Engineer: The target is a bacterial phosphoribosyl-ATP pyrophosphatase: MKIMQFLDQLSKVIEDRRDNPREGSYTCYLFASGEDEILKKIGEEAVEVILAAKGQGHQRIVEEVSDLLYHVLVLLSLKRVNLDEIEEELRRRHGK

The starting minibinder is: NNDDDNDPYSAVEREILRRQEAKPQTLEGQFISRANDIIVGALSFIADVLANGGDNAVERIEAAIESAIDKLEAALADYLRQLRAQ

In silico complex, binder last:
Amino acid sequence: MKIMQFLDQLSKVIEDRRDNPREGSYTCYLFASGEDEILKKIGEEAVEVILAAKGQGHQRIVEEVSDLLYHVLVLLSLKRVNLDEIEEELRRRHGK
Amino acid sequence: NNDDDNDPYSAVEREILRRQEAKPQTLEGQFISRANDIIVGALSFIADVLANGGDNAVERIEAAIESAIDKLEAALADYLRQLRAQ
Repeated sequence: MKIMQFLDQLSKVIEDRRDNPREGSYTCYLFASGEDEILKKIGEEAVEVILAAKGQGHQRIVEEVSDLLYHVLVLLSLKRVNLDEIEEELRRRHGK
Repeated sequence: NNDDDNDPYSAVEREILRRQEAKPQTLEGQFISRANDIIVGALSFIADVLANGGDNAVERIEAAIESAIDKLEAALADYLRQLRAQ
């Protein structure tokens, strides 16, 4: 499965957590906590990616980038931005 | 009680949560978390003031920046003290 297909499926699950809350879900906790908490998590993960890149090793980079990406997808869901819009914007830039 | 335990995307959530809970365990992780909270909180407040304005917006923003700097200095001092104690 291509990376964009996987991320699209993951985004749909995140939207389901937004619209249909359930107990024990970290994603539901993020939505219940609100925008500022989600933004704080994105900031924290961005710093962790920087630290991983500067000396923690290849696998740590993979882990921290995955954490960052997940929280970005949660923000996109909160703001009703479809992942397809992100892909289209990058493709637009490529065509330039 | 956990009807979605077989959902592979729930495993993604659980691993993200496990990693979030582990981060405060190191001195570095504790400092980064505290510093990030201060910075993002200040930026969010400033963005709200800019969007909603009112009298004294500049003064309120300046005070928020000064408060954030003071908190960051305290957080850094704590971190350095803990490093020296290792």

Analyst: Every structure and binding outcome here is a prediction from modelling, not a measurement.

Engineer: How do the binder mutations V12L and L17F alter the interaction?

Analyst: They leave the predicted interaction essentially unaltered. In helix 2, L12 keeps valine's contact with target Y70 and also reaches L10, while F17 rests on target Y26 as leucine did. Both sites seem to accept a somewhat larger hydrophobic group, but the starting design remains the incumbent.

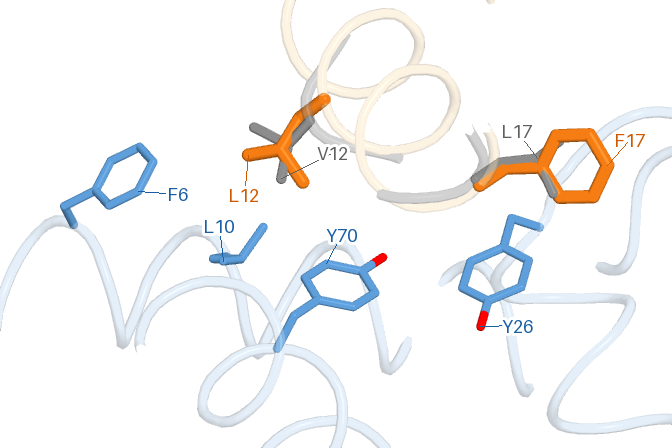
V12L and L17F beside target F6, L10, Y26 and Y70, with old side chains gray, new ones orange and target residues blue. Here and below, any dashes link polar atoms that lie close in one sampled model; the text goes by what most predictions agree on, which may be fewer bonds.

Engineer: Do D7E and I32T tend to improve or spoil binding?

Analyst: Neither, by prediction. Loop residue 7 loses its salt bridge to target R17. In helix 3, isoleucine lay against target V47 and L51, whereas the smaller threonine only grazes V47. The contacts don't explain why these losses cost so little. Neither mutation is kept.

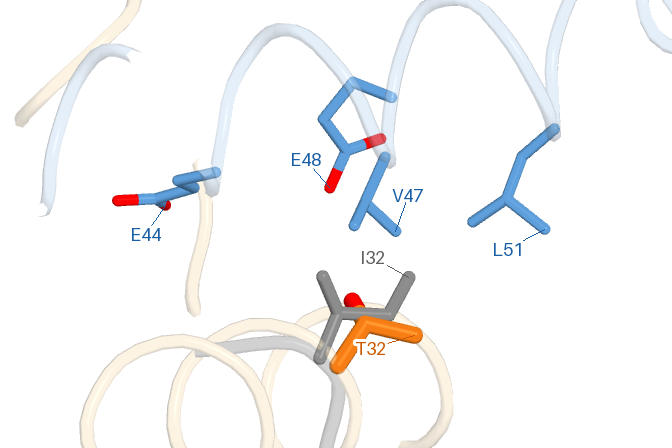
I32T with target E44, V47, E48 and L51.

Engineer: After S33Y and N36Y, how well does the binder bind?

Analyst: Less well, the model predicts, and it cannot place the binder reliably. In helix 3, S33 only brushed target E44, but N36 lay against target G43 and E44 and hydrogen-bonded to the backbone of K40 and E44. Two rings may be too bulky so near the target helix, though neither can be blamed alone. The incumbent stays.

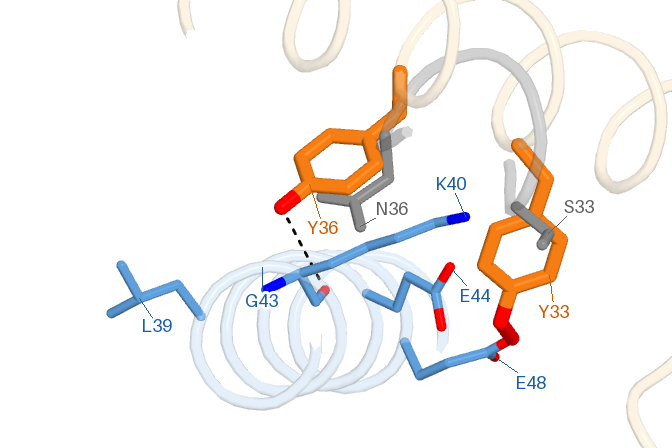
N36Y and S33Y with target L39, K40, G43, E44 and E48.

Engineer: Will the target be bound less tightly after Y9F?

Analyst: No, about equally tightly in the prediction. Removing this helix 2 hydroxyl ends a hydrogen bond to target Q9. The ring leaves target F6 but still touches Q9, L10 and V13. The hydroxyl looks dispensable, though the variant isn't adopted.

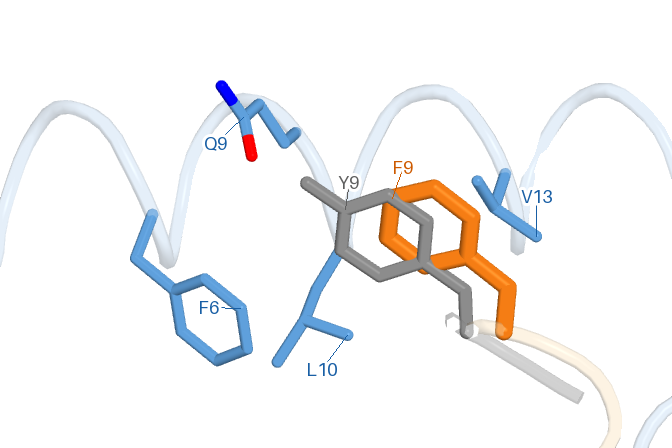
Y9F with target F6, Q9, L10 and V13.

Engineer: What does E13W do to the interaction?

Analyst: The computed interaction hardly changes. This helix 2 glutamate formed a salt bridge with target R17 and hydrogen bonds with S25 and T27. Tryptophan instead lies against target S25, Y26 and Y70, so its broad surface may offset the lost polar bonds. E13 stays.

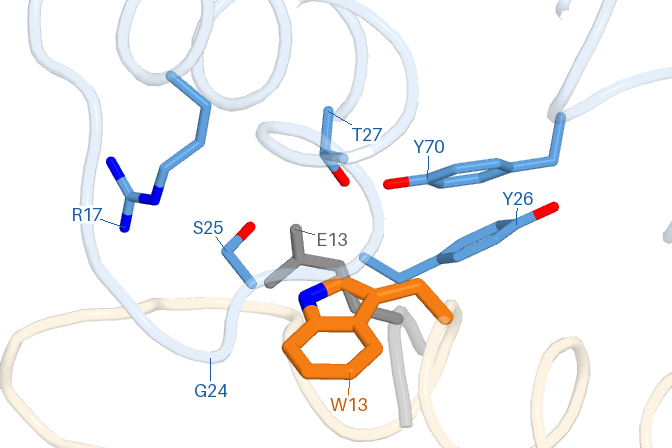
E13W with target R17, G24, S25, Y26, T27 and Y70.

Engineer: Does N36D help or harm binding?

Analyst: It is predicted to do neither. Aspartate stays against target G43 and E44 and touches K40, but keeps only the backbone hydrogen bond to E44. Its negative charge near that glutamate may be balanced by the lysine. The incumbent is unchanged.

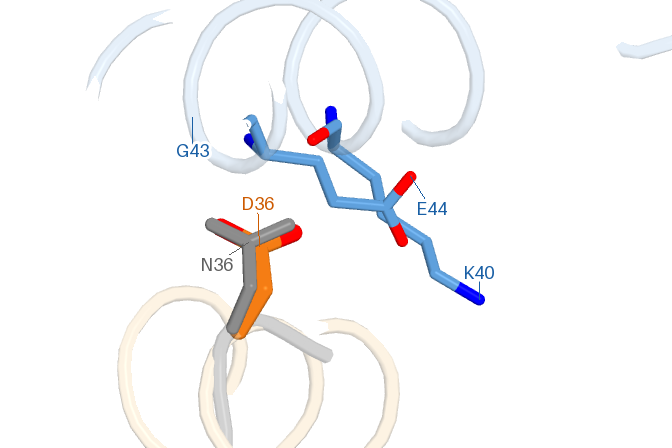
N36D with target K40, G43 and E44.

Engineer: How well does it bind with N36M?

Analyst: Better than before, according to the model. Methionine gives up asparagine's backbone hydrogen bonds and lies across target K40, G43 and E44. Glycine has no side chain, so it probably leaves a shallow hollow that suits a flexible, nonpolar group. Binder S33 also gains a hydrogen bond to target K40. This variant becomes the incumbent.

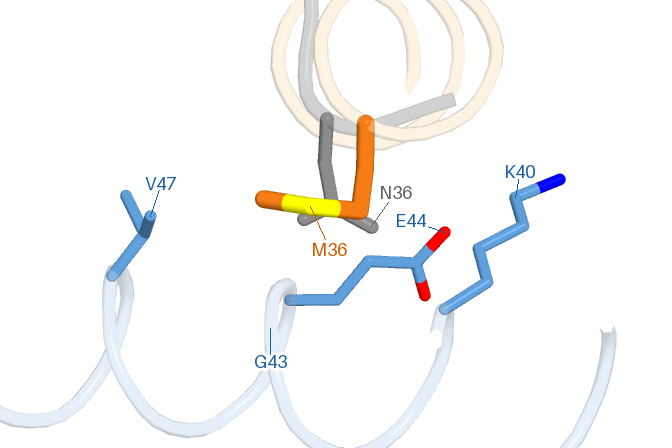
N36M with target K40, G43, E44 and V47.

Engineer: Is the target held less tightly once Y9E and D37E are added?

Analyst: No, more tightly, by prediction. Tyrosine covered target F6, Q9, L10 and V13, while E9 touches only V13. In helix 3, E37 still leans on target K40 but loses aspartate's salt bridge to it. These contacts don't explain the gain, and neither mutation can take sole credit. Both join N36M in the incumbent.

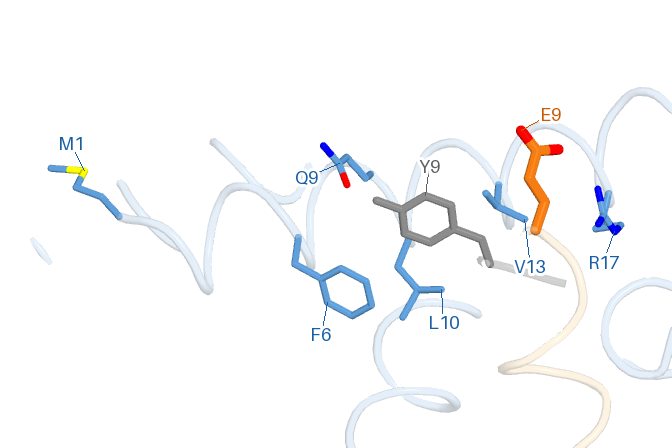
Y9E with target M1, F6, Q9, L10, V13 and R17.

Engineer: How does V12Y affect the interaction?

Analyst: The modelled interaction is diminished. Valine sat against target L10 and Y70, whereas tyrosine touches F6 and L10 and loses Y70. Leucine kept that contact earlier, which suggests the site suits a modest aliphatic side chain better than a large ring. V12 stays.

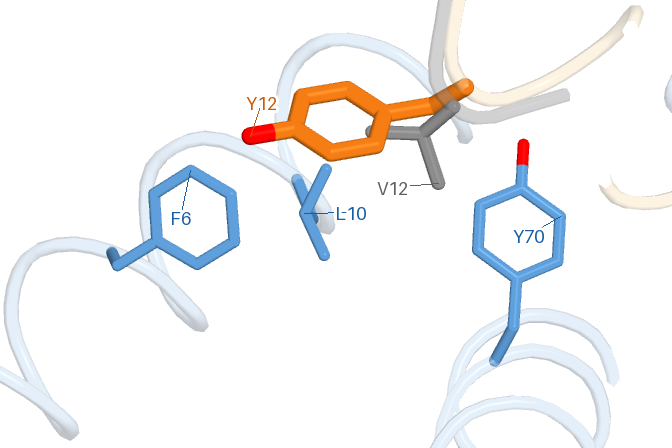
V12Y with target F6, L10 and Y70.

Engineer: Would S33R improve binding or spoil it?

Analyst: It is expected to spoil it. In the incumbent, serine hydrogen-bonds to target K40 and E44. Arginine merely rests against E44, without a salt bridge. A short hydroxyl probably fits between these opposite charges better than a long, positive side chain, so S33 remains.

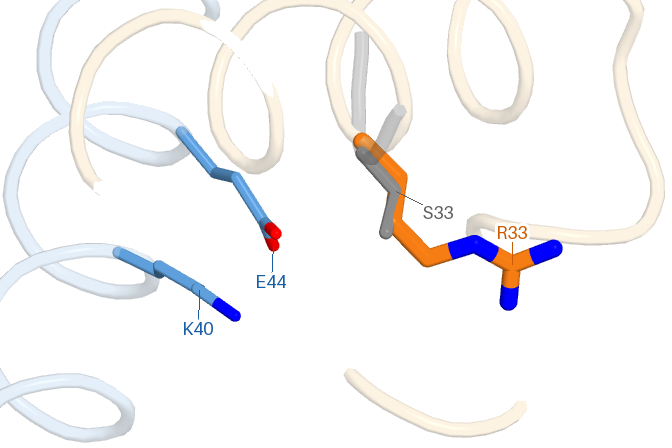
S33R with target K40 and E44.

Engineer: After Q20V and V40K, how well does it bind?

Analyst: Far less well in the prediction, with no dependable docked arrangement. Q20, in helix 2, touched target Y26 and hydrogen-bonded to K41 and E45, bonds that a valine side chain cannot make. V40, in helix 3, nestled against target D36, L39 and K40, where a lysine might crowd the site or repel the target's own. Either could be responsible, and both are dropped.

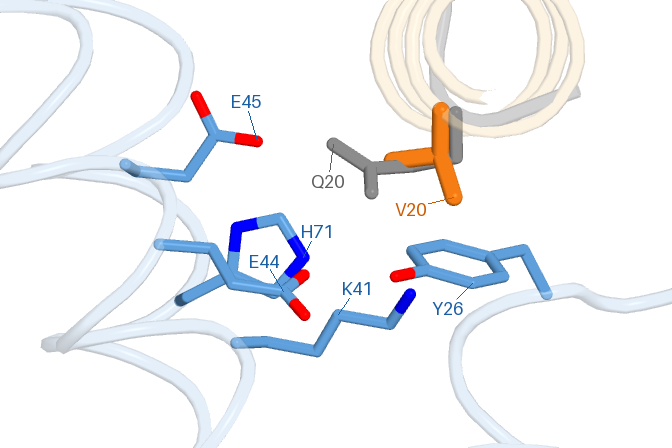
Q20V with target Y26, K41, E44, E45 and H71.

Engineer: Will R19F loosen the hold on the target?

Analyst: Yes, the predicted hold is looser. This helix 2 arginine formed salt bridges with target E63, E64 and D67, despite the nearby R60. Phenylalanine only touches E63, which presumably leaves that acidic patch short of a positive partner. R19 is retained.

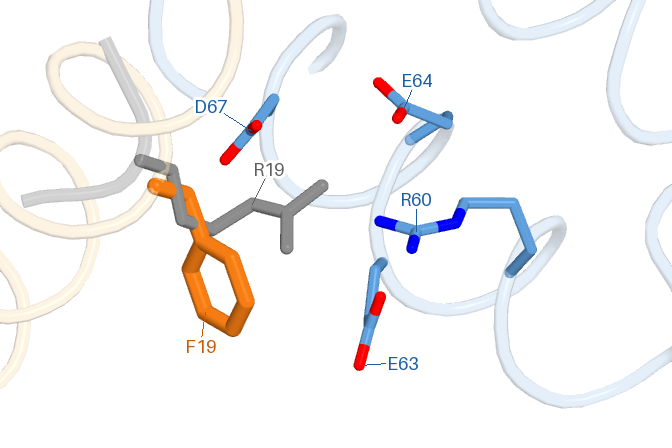
R19F with target R60, E63, E64 and D67.

Engineer: How do D7R and V40F change the interaction?

Analyst: They are predicted to weaken it. The incumbent's D7 pairs with target R22, but arginine loses that salt bridge and scarcely reaches target V13. F40 keeps only target L39 of valine's three neighbours, and binder S44 loses its hydrogen bond to target D36. Charge reversal, bulk or both may be the cause. Neither is carried forward.

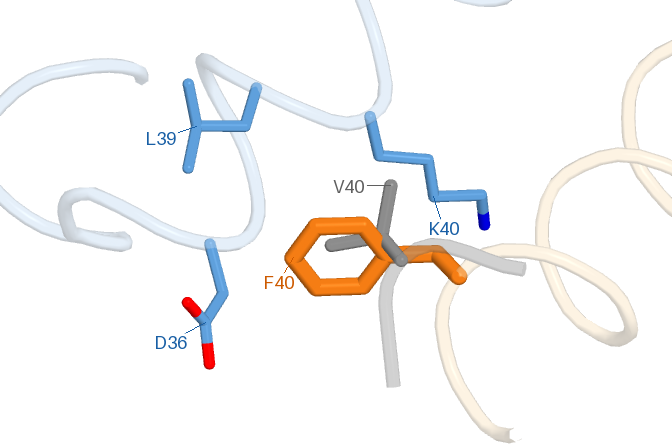
V40F with target D36, L39 and K40.

Engineer: Do V12I and V40A tend to improve or spoil binding?

Analyst: They spoil predicted binding badly, and the binder's placement becomes uncertain. Isoleucine adds bulk where valine met target L10 and Y70, while alanine may leave a gap beside target D36, L39 and K40. Every variant replacing V40 has fared worse, but each carried a second mutation. Both valines stay.

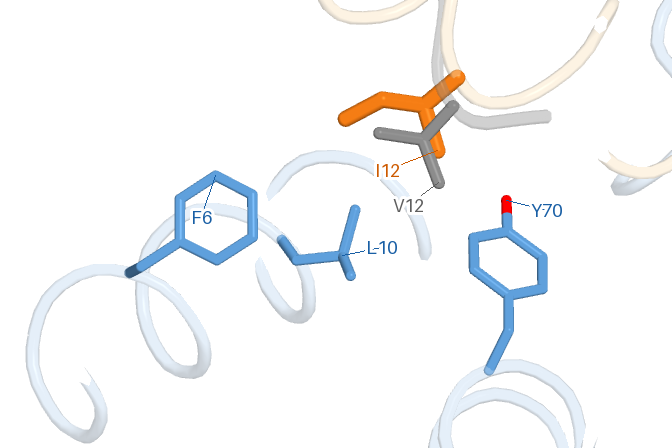
V12I with target F6, L10 and Y70.

Engineer: How well does it bind after P24A and E28I?

Analyst: Far better, the model predicts. Position 24, in helix 2, has no lasting target contact either way, and position 28, in helix 3, only skims target L51 before and after. Binder K23 gains contact with target E48, but that hardly explains so large a change. Replacing proline may steady the helix, or removing glutamate may ease repulsion from an acidic surface. Both pass into the incumbent.

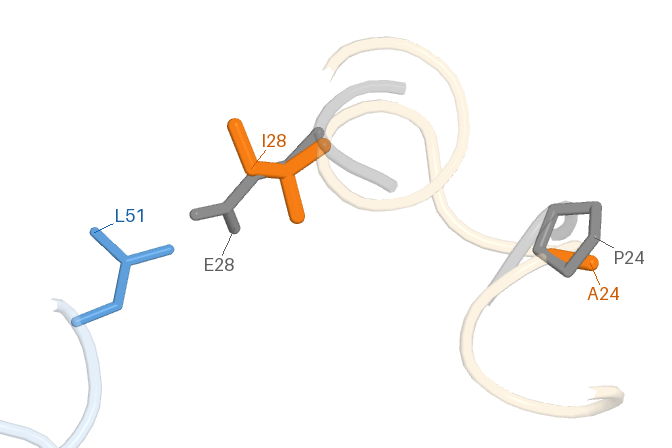
E28I and P24A with target L51.

Engineer: Will the target be bound less tightly after E9V and E13D?

Analyst: Yes, less tightly, by prediction. V9 loses glutamate's contact with target V13. D13 keeps the bonds to target R17, S25 and T27 and even adds Y26, so its contacts don't explain the decline. Valine and aspartate both favor helices less than glutamate does, which may matter. Neither is kept.

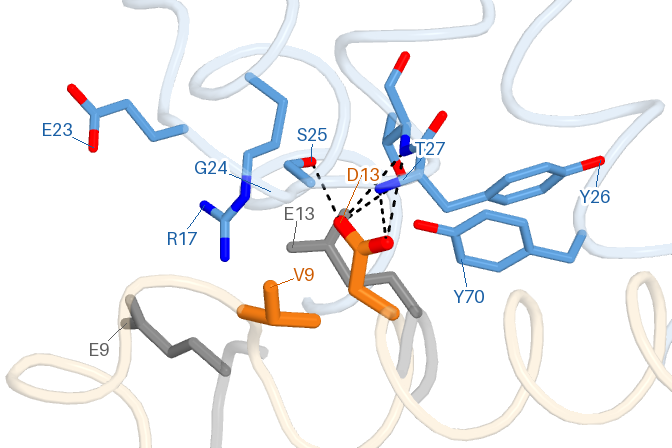
E13D and E9V with target R17, E23, G24, S25, Y26, T27 and Y70.

Engineer: Which design is best overall?

Analyst: The incumbent with Y9E, P24A, E28I, N36M and D37E, which has a confidently modelled interface and is predicted to bind far better than the start: NNDDDNDPESAVEREILRRQEAKAQTLIGQFISRAMEIIVGALSFIADVLANGGDNAVERIEAAIESAIDKLEAALADYLRQLRAQ

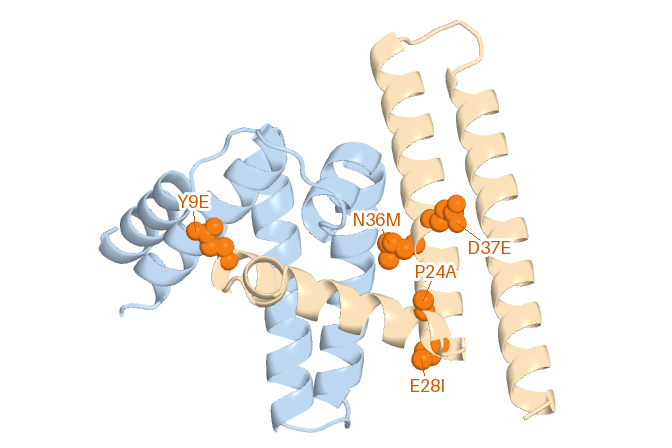
The whole final complex, with the target pale blue, the binder pale orange and side chains that differ from the start as orange spheres.

Engineer: So what does this target want from a binder?

Analyst: The predictions favor an interface carried by helices 2 and 3. In helix 2, they favor positive R19 and K23 facing the target's acidic patch around E64 and D67, and polar Q20 reaching target K41 and E45. Modest hydrophobic side chains at 12, 16 and 17 cover target L10, Y26 and Y70. Position 13 accepts glutamate or tryptophan, and position 9 needs no ring.

In helix 3, they favor a small hydroxyl at 33, flexible methionine at 36 over target G43, and probably compact valine at 40. Alanine at 24 with isoleucine at 28 is strongly favored, despite little direct contact.

They argue against tyrosine at 12, arginine at 33 and phenylalanine in place of R19. On the less direct evidence of paired mutations, they also discourage tyrosines at both 33 and 36, and enlarging, shrinking or charging position 40.